Interviewer: The target is a RelE/ParE family toxin from a Bacteroides type II toxin-antitoxin system.

Target sequence: MDALKVKWNKSAFRLFVQIVNWYSCNVGQKAAINVTQDFFNAIHHISLHPAIGMFDKKRSTSTKIYRSFLIHPKYRLIYRQTKTTIRIVDIVCNQMNPSL

Starting nanobody: QVQLQESGGGLVQPGGSLRLSCAASGFSISDYVLYWVRQAPEKGLEWVSTIIVPVNITYYKDSVKGRFTVSRDNAKNTLYLQMNSLKPEDAAQYYCARGEYFDFNFDYRGQGTQVTVSS

Predicted structure:
């Protein structure tokens, strides 16, 4: 089964860049590479199995279904599926509890 | 208008080196994920490397790790591939490509530049 295309909202990609740069500056380059790999692995998994993420009731509408996927242990990717793509719309830190 | 133009290919002996260039126009490379891909005769496209330009993090196909290095010059809007210790299996048409972040499904590529390794 072929993976869906992955596209990022601009704001979500900026958050990803900020996260990686924080690790590069505050922990080290190896940590920045590792966290980047964790995001890549998660996105690849989602692109093959779009329904794996938890349904996000607060964001979802009748026409746009959002899901979240945990990236161990600190982050959740917020994404939605179109017919041909996975769109990454947000990244949230686990220390900020999502409203239900 | 988005364009990518590769250059720097040529004929080299095994163990030799080449540096490929990919000049981009119509977009800033500093906002994108870019790829080097290659195609040998009668074969499909093969992924070689990925660079996430905004964070300057690179990934390589296992068979080229330690031999190939991706770099960029944001002021010249240009991506580079330094290829050292070239082997006959590296002979291919090399392309740079722009994709939709973290996937191999690119929307633009150049015409490519030929790398030939003769024994």
């Amino acid at each position: 089964m072929d993976a869906l295309k992955v596209k990022w909202n601009k704001s979500a990609f900026r958050l990803f860049v900020q996260i990686v740069n924080w690790y590069s500056c505050n922990v080290g380059q190896k940590a920045a590479i590792n966290v980047t790999q964790d995001f890549f692995n998660a996105i690849h998994h989602i692109s093959l199995h779009p329904a794996i993420g938890m349904f996000d009731k607060k964001r979802s509408t009748s026409t746009k279904i959002y899901r979240s996927f945990l990236i161990h242990p600190k982050y959740r990717l917020i994404y939605r599926q179109t017919k041909t793509t996975i769109r990454i719309v947000d990244i949230v830190c686990n220390q900020m509890n999502p409203s239900l | 208008q988005v364009q990518l133009q590769e250059s720097g290919g040529g004929l080299v002996q095994p163990g030799g080196s080449l540096r490929l260039s990919c000049a981009a126009s119509g977009f800033s490379i500093s906002d994108y994920v870019l790829y080097w891909v290659r195609q040998a005769p009668e074969k499909g496209l093969e992924w070689v490397s990925t660079i996430i330009v905004p964070v300057n993090i690179t990934y390589y196909k296992d068979s080229v790790k330690g031999r190939f290095t991706v770099s960029r010059d944001n002021a010249k809007n240009t991506l580079y591939l330094q290829m050292n210790s070239l082997k006959p299996e590296d002979a291919a048409q090399y392309y740079c490509a722009r994709g939709e972040y973290f996937d191999f499904n690119f929307d633009y590529r150049g015409q490519g530049t030929q790398v030939t390794v003769s024994s």

Designer: Every structure here is a computed model of binder and target, so the outcomes are predicted rather than measured.

Interviewer: Numbering sequentially along each chain, the first mutation is Asp31 to Gly in the binder's CDR1, where the aspartate grazes target Phe13. What happens?

Designer: It underperforms the starting design in silico, so that remains the current lead. No reliable pose emerges. Glycine may loosen the loop, but so faint a contact explains little.

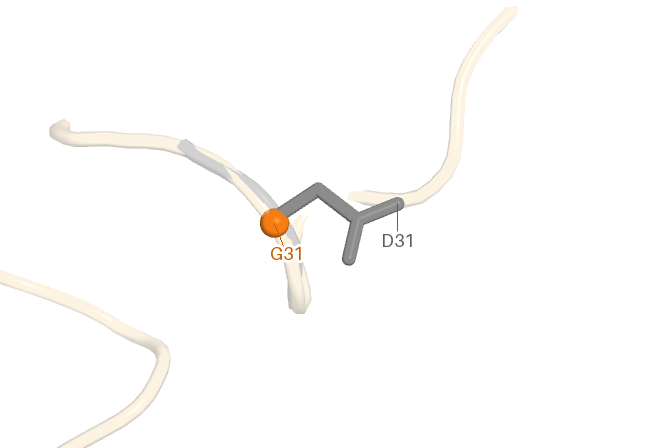
Binder Asp31 to Gly is overlaid on the earlier pose, old side chain gray and new residue orange, with no target residue (blue in close-ups) near enough to draw. Only one of the repeated predictions is pictured each time, with dashes for its possible hydrogen bonds; the discussion ignores those that don't recur across predictions.

Interviewer: What about Val33 to Phe in CDR1 with Tyr59 to Phe in CDR2? Val33 has no consistent contact, while Tyr59 rests on target Thr36 and Phe40.

Designer: This pair outperforms the start in silico and becomes the current lead. Phe33 reaches target Phe13 and Phe40, and Phe59 keeps the tyrosine's partners while adding target Gln37. A new ring against an aromatic patch plausibly helps, though neither mutation is tested alone.

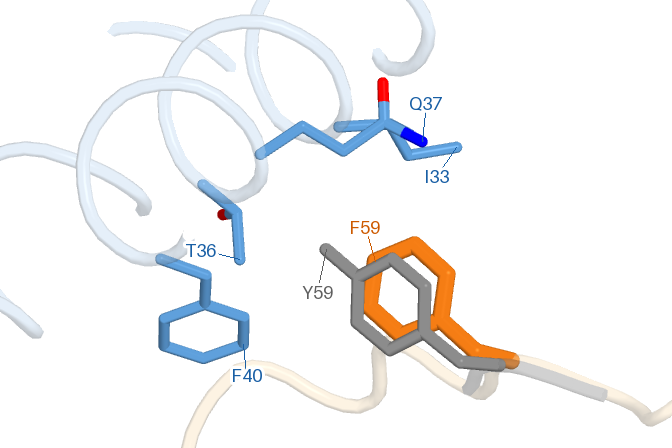
Binder Tyr59 to Phe is shown with target Ile33, Thr36, Gln37 and Phe40.

Interviewer: In CDR2, Pro54 lies against target Phe13 and Val17. How does Pro54 to Glu fare?

Designer: It underperforms the current lead in silico. Glu54 only brushes target Val17 and Asn21, although binder Ile52 gains contact with target Phe16. A longer, charged side chain probably fits poorly against this largely nonpolar stretch of helix.

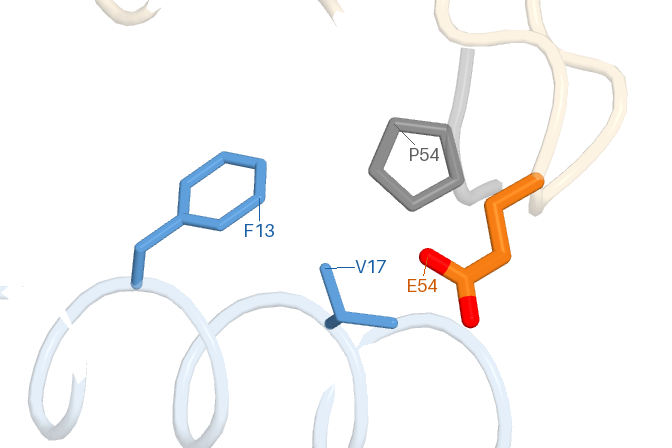
Binder Pro54 to Glu appears beside target Phe13 and Val17.

Interviewer: Suppose Phe59 goes back to Tyr, alongside Tyr101 to Gly in CDR3. Phe59 touches target Thr36, Gln37 and Phe40, and Tyr101 sits against target Val6, Phe40 and Ile43.

Designer: In silico, that underperforms by a wide margin, with no dependable pose. I suspect the loss of the Tyr101 ring, which spans hydrophobic residues from a strand and a helix, but the reversion may contribute.

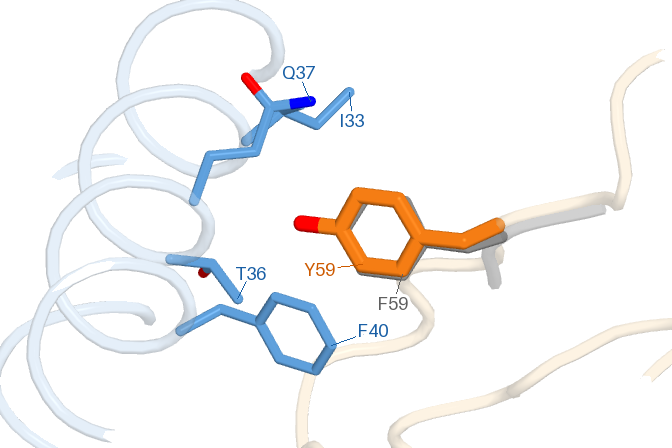
Binder Phe59 to Tyr is drawn with target Ile33, Thr36, Gln37 and Phe40.

Interviewer: And Pro54 to Leu, putting a hydrophobic side chain where proline meets target Phe13 and Val17?

Designer: The design heavily underperforms in silico and cannot be placed on the target with confidence. Since leucine and glutamate both lose ground, size or loop shape seems a better explanation than charge alone.

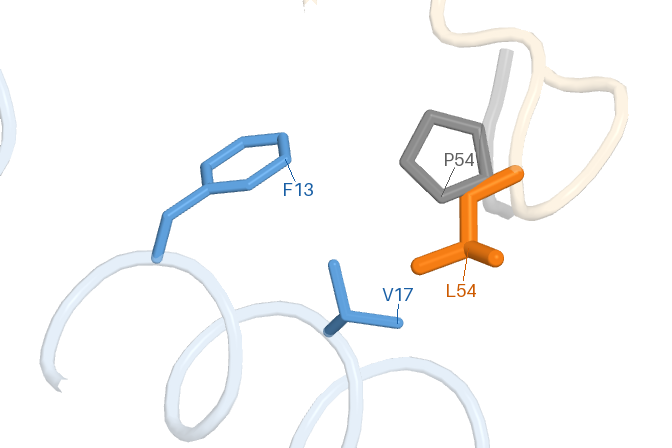
Binder Pro54 to Leu is overlaid on the earlier pose near target Phe13 and Val17.

Interviewer: Next door, binder Val55 nestles against target Val17 and Val20. What does Val55 to Trp do?

Designer: It underperforms badly in silico, leaving no trustworthy pose. Valine is compact, and the bulky indole probably cannot fit against the same helix without displacing CDR2.

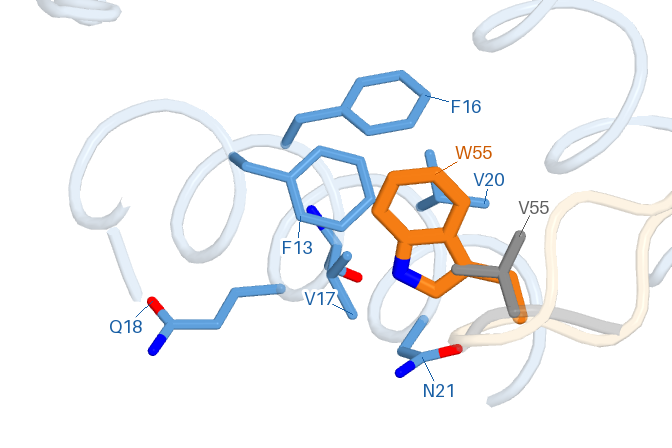
Binder Val55 to Trp is overlaid on the earlier pose among target residues including Val17, Val20 and Asn21.

Interviewer: Take Asp31 to Ser with Ile57 to Asn. Asp31 skims target Phe13, and Ile57 in CDR2 leans on target Ala32 and Ile33.

Designer: Together they greatly underperform the current lead in silico. The pose is uncertain, so the new contacts are unknown. The short, polar asparagine may give up isoleucine's packing without replacing it, but its effect cannot be separated from the serine's.

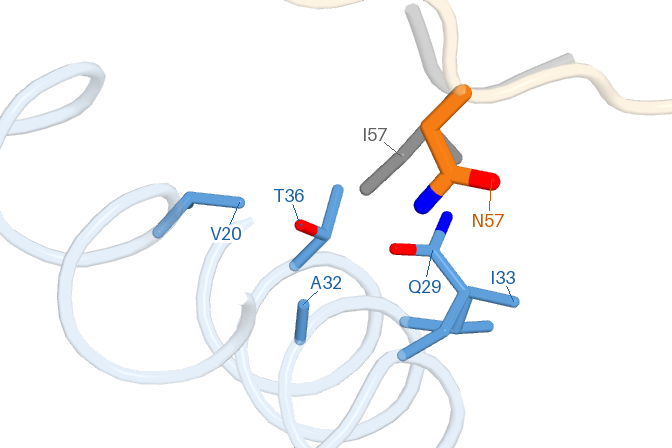
Binder Ile57 to Asn is overlaid on the earlier pose near target Ala32, Ile33 and Thr36.

Interviewer: How about Asp31 to Phe with Tyr101 to Val? That changes the light touch on target Phe13 and the ring against target Val6, Phe40 and Ile43.

Designer: This design underperforms severely in silico and finds no convincing pose. Valine is hydrophobic but may be too short to cover what tyrosine covers. Phe31 could also be costly.

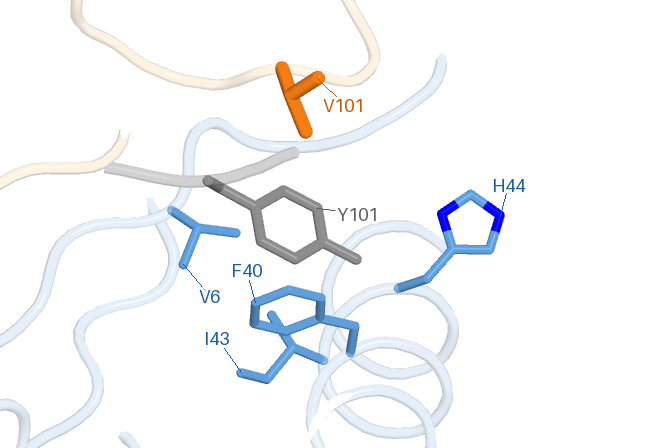
Binder Tyr101 to Val is overlaid on the earlier pose with target Val6, Phe40, Ile43 and His44.

Interviewer: Asn56 in CDR2 only just reaches target Gln29. What comes of Asn56 to Thr?

Designer: It underperforms in silico. Thr56 makes the same marginal contact, so the interface does not explain the difference. A branched side chain might suit this turn of the loop less well.

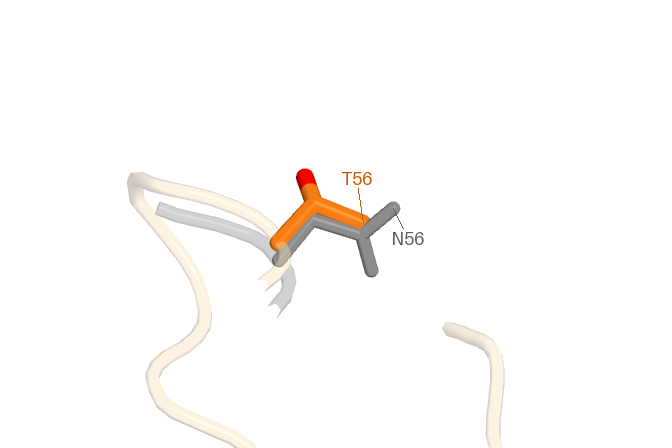
Binder Asn56 to Thr is shown with no target residue close enough to draw.

Interviewer: What if Val55 to Met replaces the side chain lying on target Val17 and Val20?

Designer: The result underperforms sharply in silico, without a credible pose. Methionine is flexible and nonpolar, yet it shares tryptophan's fate, which suggests that this spot needs a short side chain.

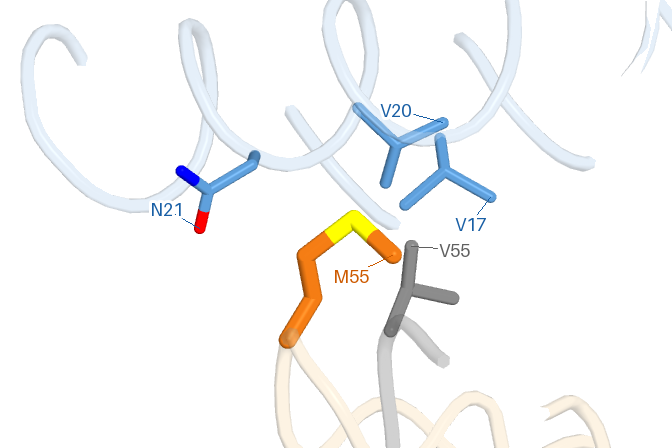
Binder Val55 to Met appears with target Val17, Val20 and Asn21.

Interviewer: Consider Ile52 to Phe in CDR2 and Asp103 to Glu in CDR3. Ile52 contacts target Phe40, while Asp103 grazes target Leu4.

Designer: The combination underperforms in silico. Phe52 meets target Phe16, Thr36 and Phe40, Glu103 has no stable partner, and the binder shifts. Its Pro54 and Val55 leave target Val17, with Val55 moving onto target Ala32 and Thr36, while its Ile57 trades Ala32 for Thr36. The larger ring may push CDR2 out of its seat, although either mutation could contribute.

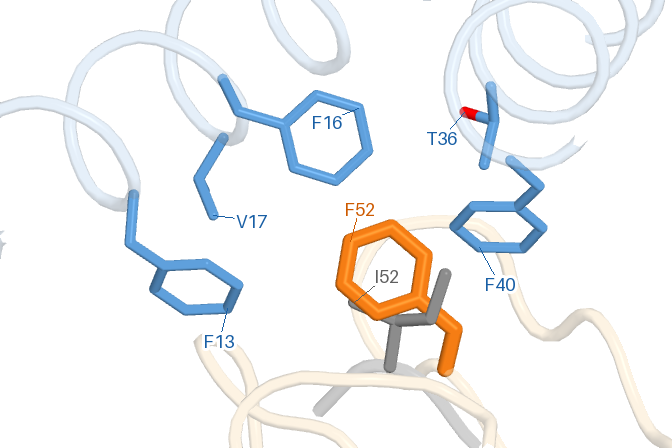
Binder Ile52 to Phe is shown among target Phe13, Phe16, Val17, Thr36 and Phe40.

Interviewer: And Pro54 to Gly, removing the ring that touches target Phe13 and Val17?

Designer: That outperforms in silico, so Gly54 joins Phe33 and Phe59 in the current lead. Its backbone hydrogen-bonds to target Asn21. Binder Asp31 gains a salt bridge with target Arg14, while Phe59 loses target Thr36 and Gln37. Glycine's small size and flexibility probably let the loop approach the helix in a way glutamate and leucine cannot.

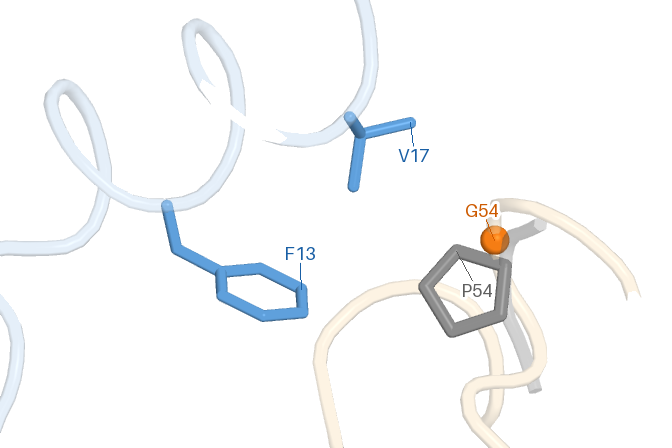
Binder Pro54 to Gly is drawn beside target Phe13 and Val17.

Interviewer: In CDR3, Phe102 rests on target Phe40 and Asn105 on target Lys5. What about Phe102 to Tyr with Asn105 to Asp?

Designer: In silico, the pair underperforms the current lead. Tyr102 keeps target Phe40, but binder Tyr101 stops packing against it, and Asp105 scarcely reaches Lys5 despite their opposite charges. The added hydroxyl might disturb the neighboring ring, though the two effects are not separated.

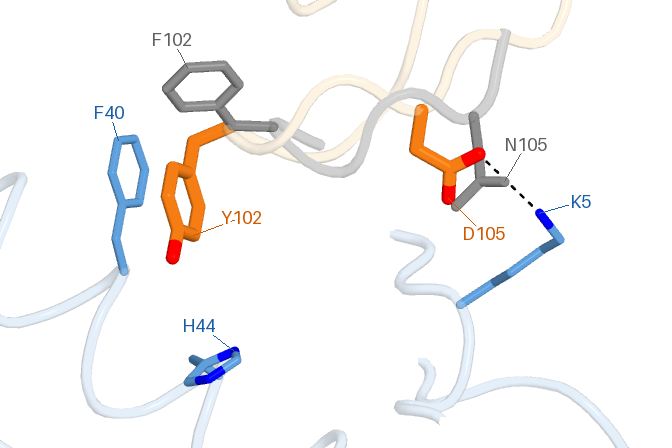
Binder Phe102 to Tyr and Asn105 to Asp appear with target Lys5, Phe40 and His44.

Interviewer: How do Tyr32 to Met and Asp103 to Phe fare together? Tyr32 in CDR1 brushes target Phe13, and Asp103 now hydrogen-bonds to the backbone of target Val6.

Designer: They underperform by a large margin in silico. Neither new side chain holds a contact, and binder Asp31 loses its salt bridge to target Arg14, although Phe59 regains target Thr36 and Gln37. A phenyl ring cannot replace aspartate's hydrogen bond, and the lost polar links probably outweigh the recovered packing.

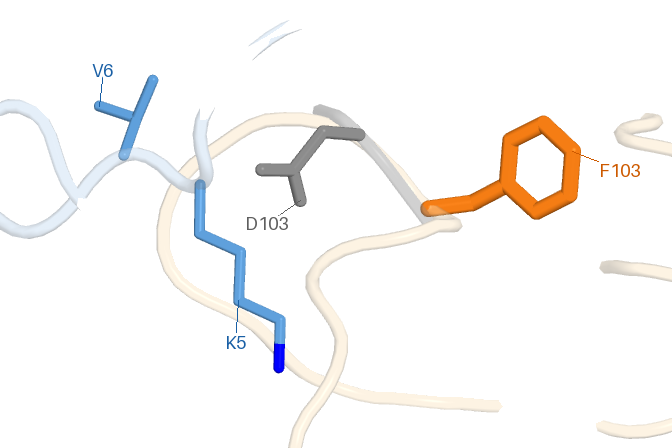
Binder Asp103 to Phe is shown beside target Lys5 and Val6.

Interviewer: What does Ile52 to Val do, trimming a side chain that sits on target Phe40?

Designer: It underperforms in silico. Val52 makes only glancing contact with target Phe13, Phe16 and Phe40. Isoleucine seems to have the length this space needs, with valine falling short and phenylalanine possibly too large.

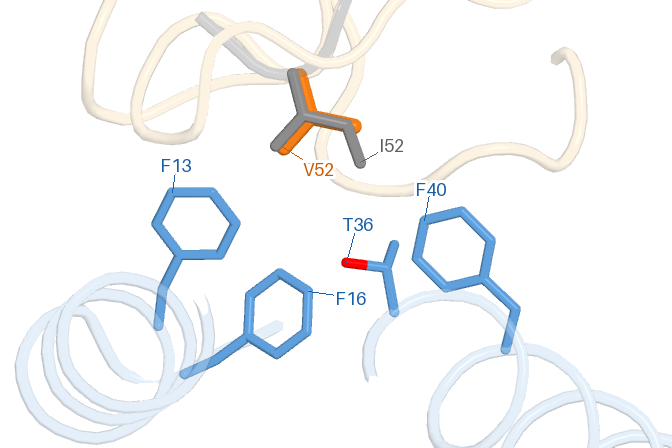
Binder Ile52 to Val is drawn with target Phe13, Phe16, Thr36 and Phe40.

Interviewer: Binder Tyr101 covers target Val6, Phe40 and Ile43, and hydrogen-bonds to the Phe40 backbone. What about Tyr101 to Thr?

Designer: That mutation strongly underperforms in silico. Thr101 retains only Val6, while binder Phe59 loses target Phe40 and binder Asn105 loses target Lys5. With this position changed alone, the tyrosine looks like an anchor that also holds other contacts in place.

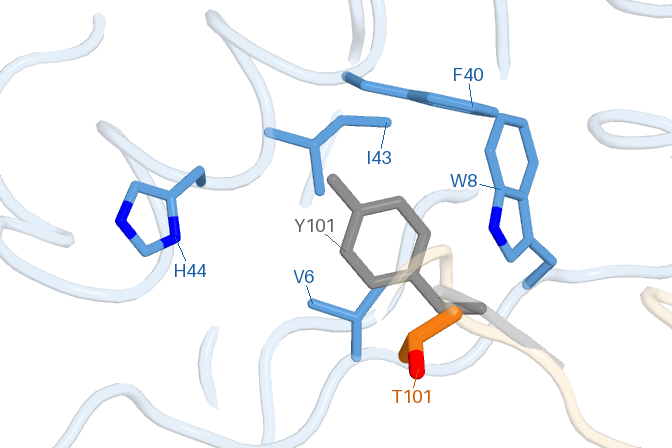
Binder Tyr101 to Thr appears among target Val6, Trp8, Phe40, Ile43 and His44.

Interviewer: Take Ser30 to Thr in CDR1 with Ile57 to Gln. Ser30 skims target Phe13, and Ile57 lies against target Ala32 and Ile33.

Designer: This design outperforms in silico, and both mutations enter the current lead. Thr30 still only skims Phe13. Gln57 lies along target Ile33 and Thr36, hydrogen-bonding to Thr36 and the Ala32 backbone. Glutamine may combine packing with a polar reach that the shorter asparagine lacks, though neither was tested alone.

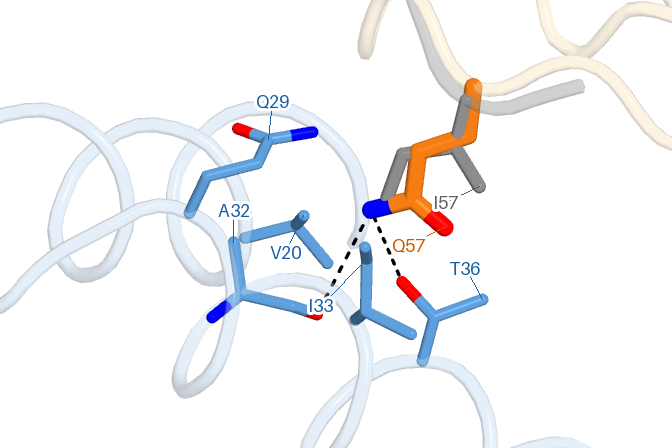
Binder Ile57 to Gln is shown with target residues including Ala32, Ile33 and Thr36.

Interviewer: And Tyr101 to Phe with Phe102 to Ser? Both old rings touch target Phe40, and Tyr101 also bonds to its backbone and contacts target Val6 and Ile43.

Designer: The pair underperforms the current lead dramatically in silico. Phe101 keeps the packing and adds target His44, but lacks the hydroxyl for the backbone bond. Ser102 still touches Phe40. Binder Asp103 gains a hydrogen bond to His44, while binder Glu100 loses its salt bridge with target Lys7. The missing hydroxyl, ring and salt bridge could each matter.

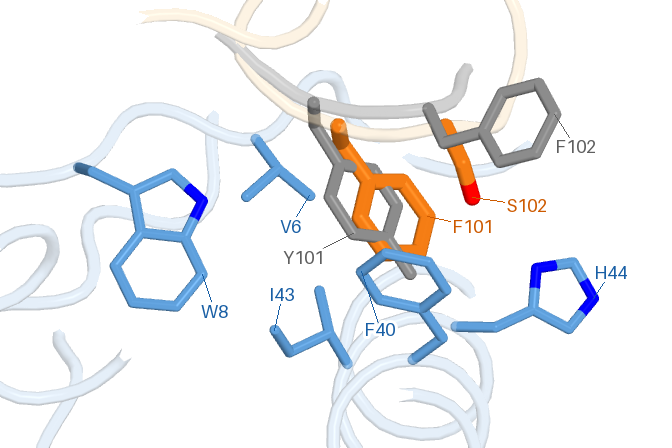
Binder Tyr101 to Phe and Phe102 to Ser appear with target Val6, Trp8, Phe40, Ile43 and His44.

Interviewer: Which design is best overall?

Designer: The one combining Ser30 to Thr, Val33 to Phe, Pro54 to Gly, Ile57 to Gln and Tyr59 to Phe. It far outperforms the start in silico, and its interface is confidently predicted.

Final sequence: QVQLQESGGGLVQPGGSLRLSCAASGFSITDYFLYWVRQAPEKGLEWVSTIIVGVNQTFYKDSVKGRFTVSRDNAKNTLYLQMNSLKPEDAAQYYCARGEYFDFNFDYRGQGTQVTVSS

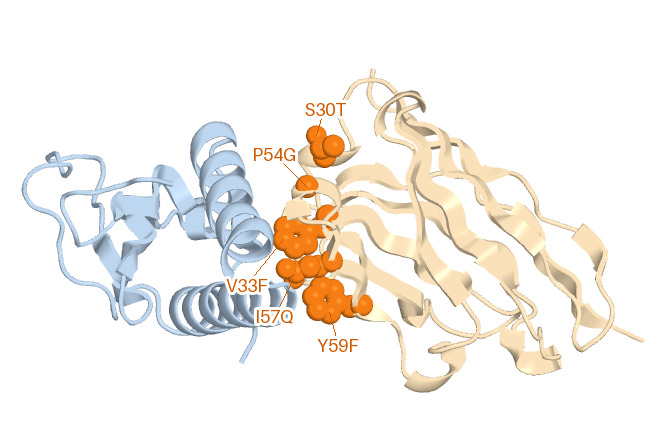
The whole final complex shows the target in pale blue and the binder in pale orange, with side chains that differ from the start as orange spheres.

Interviewer: What does this target want from a binder?

Designer: The predictions favor a hydrophobic cluster around target Phe40, supplied by binder Phe33, Ile52, Tyr101 and Phe102, with Phe33 also covering target Phe13. Tyrosine suits position 101 by offering both a ring and a hydrogen bond to the target's backbone. In CDR2, they favor glycine at 54 near target Asn21, compact valine at 55 against target Val17 and Val20, and glutamine at 57 reaching target Ala32 and Thr36.

Polar contacts complete the modelled interface. Binder Asp31 pairs with target Arg14, binder Glu100 pairs with target Lys7 and hydrogen-bonds with the backbone of target Trp8, and binder Asn105 rests on target Lys5.

The predictions argue against larger side chains at binder positions 54 and 55, smaller ones at 52 and 101, and giving up polar links for extra hydrophobic bulk.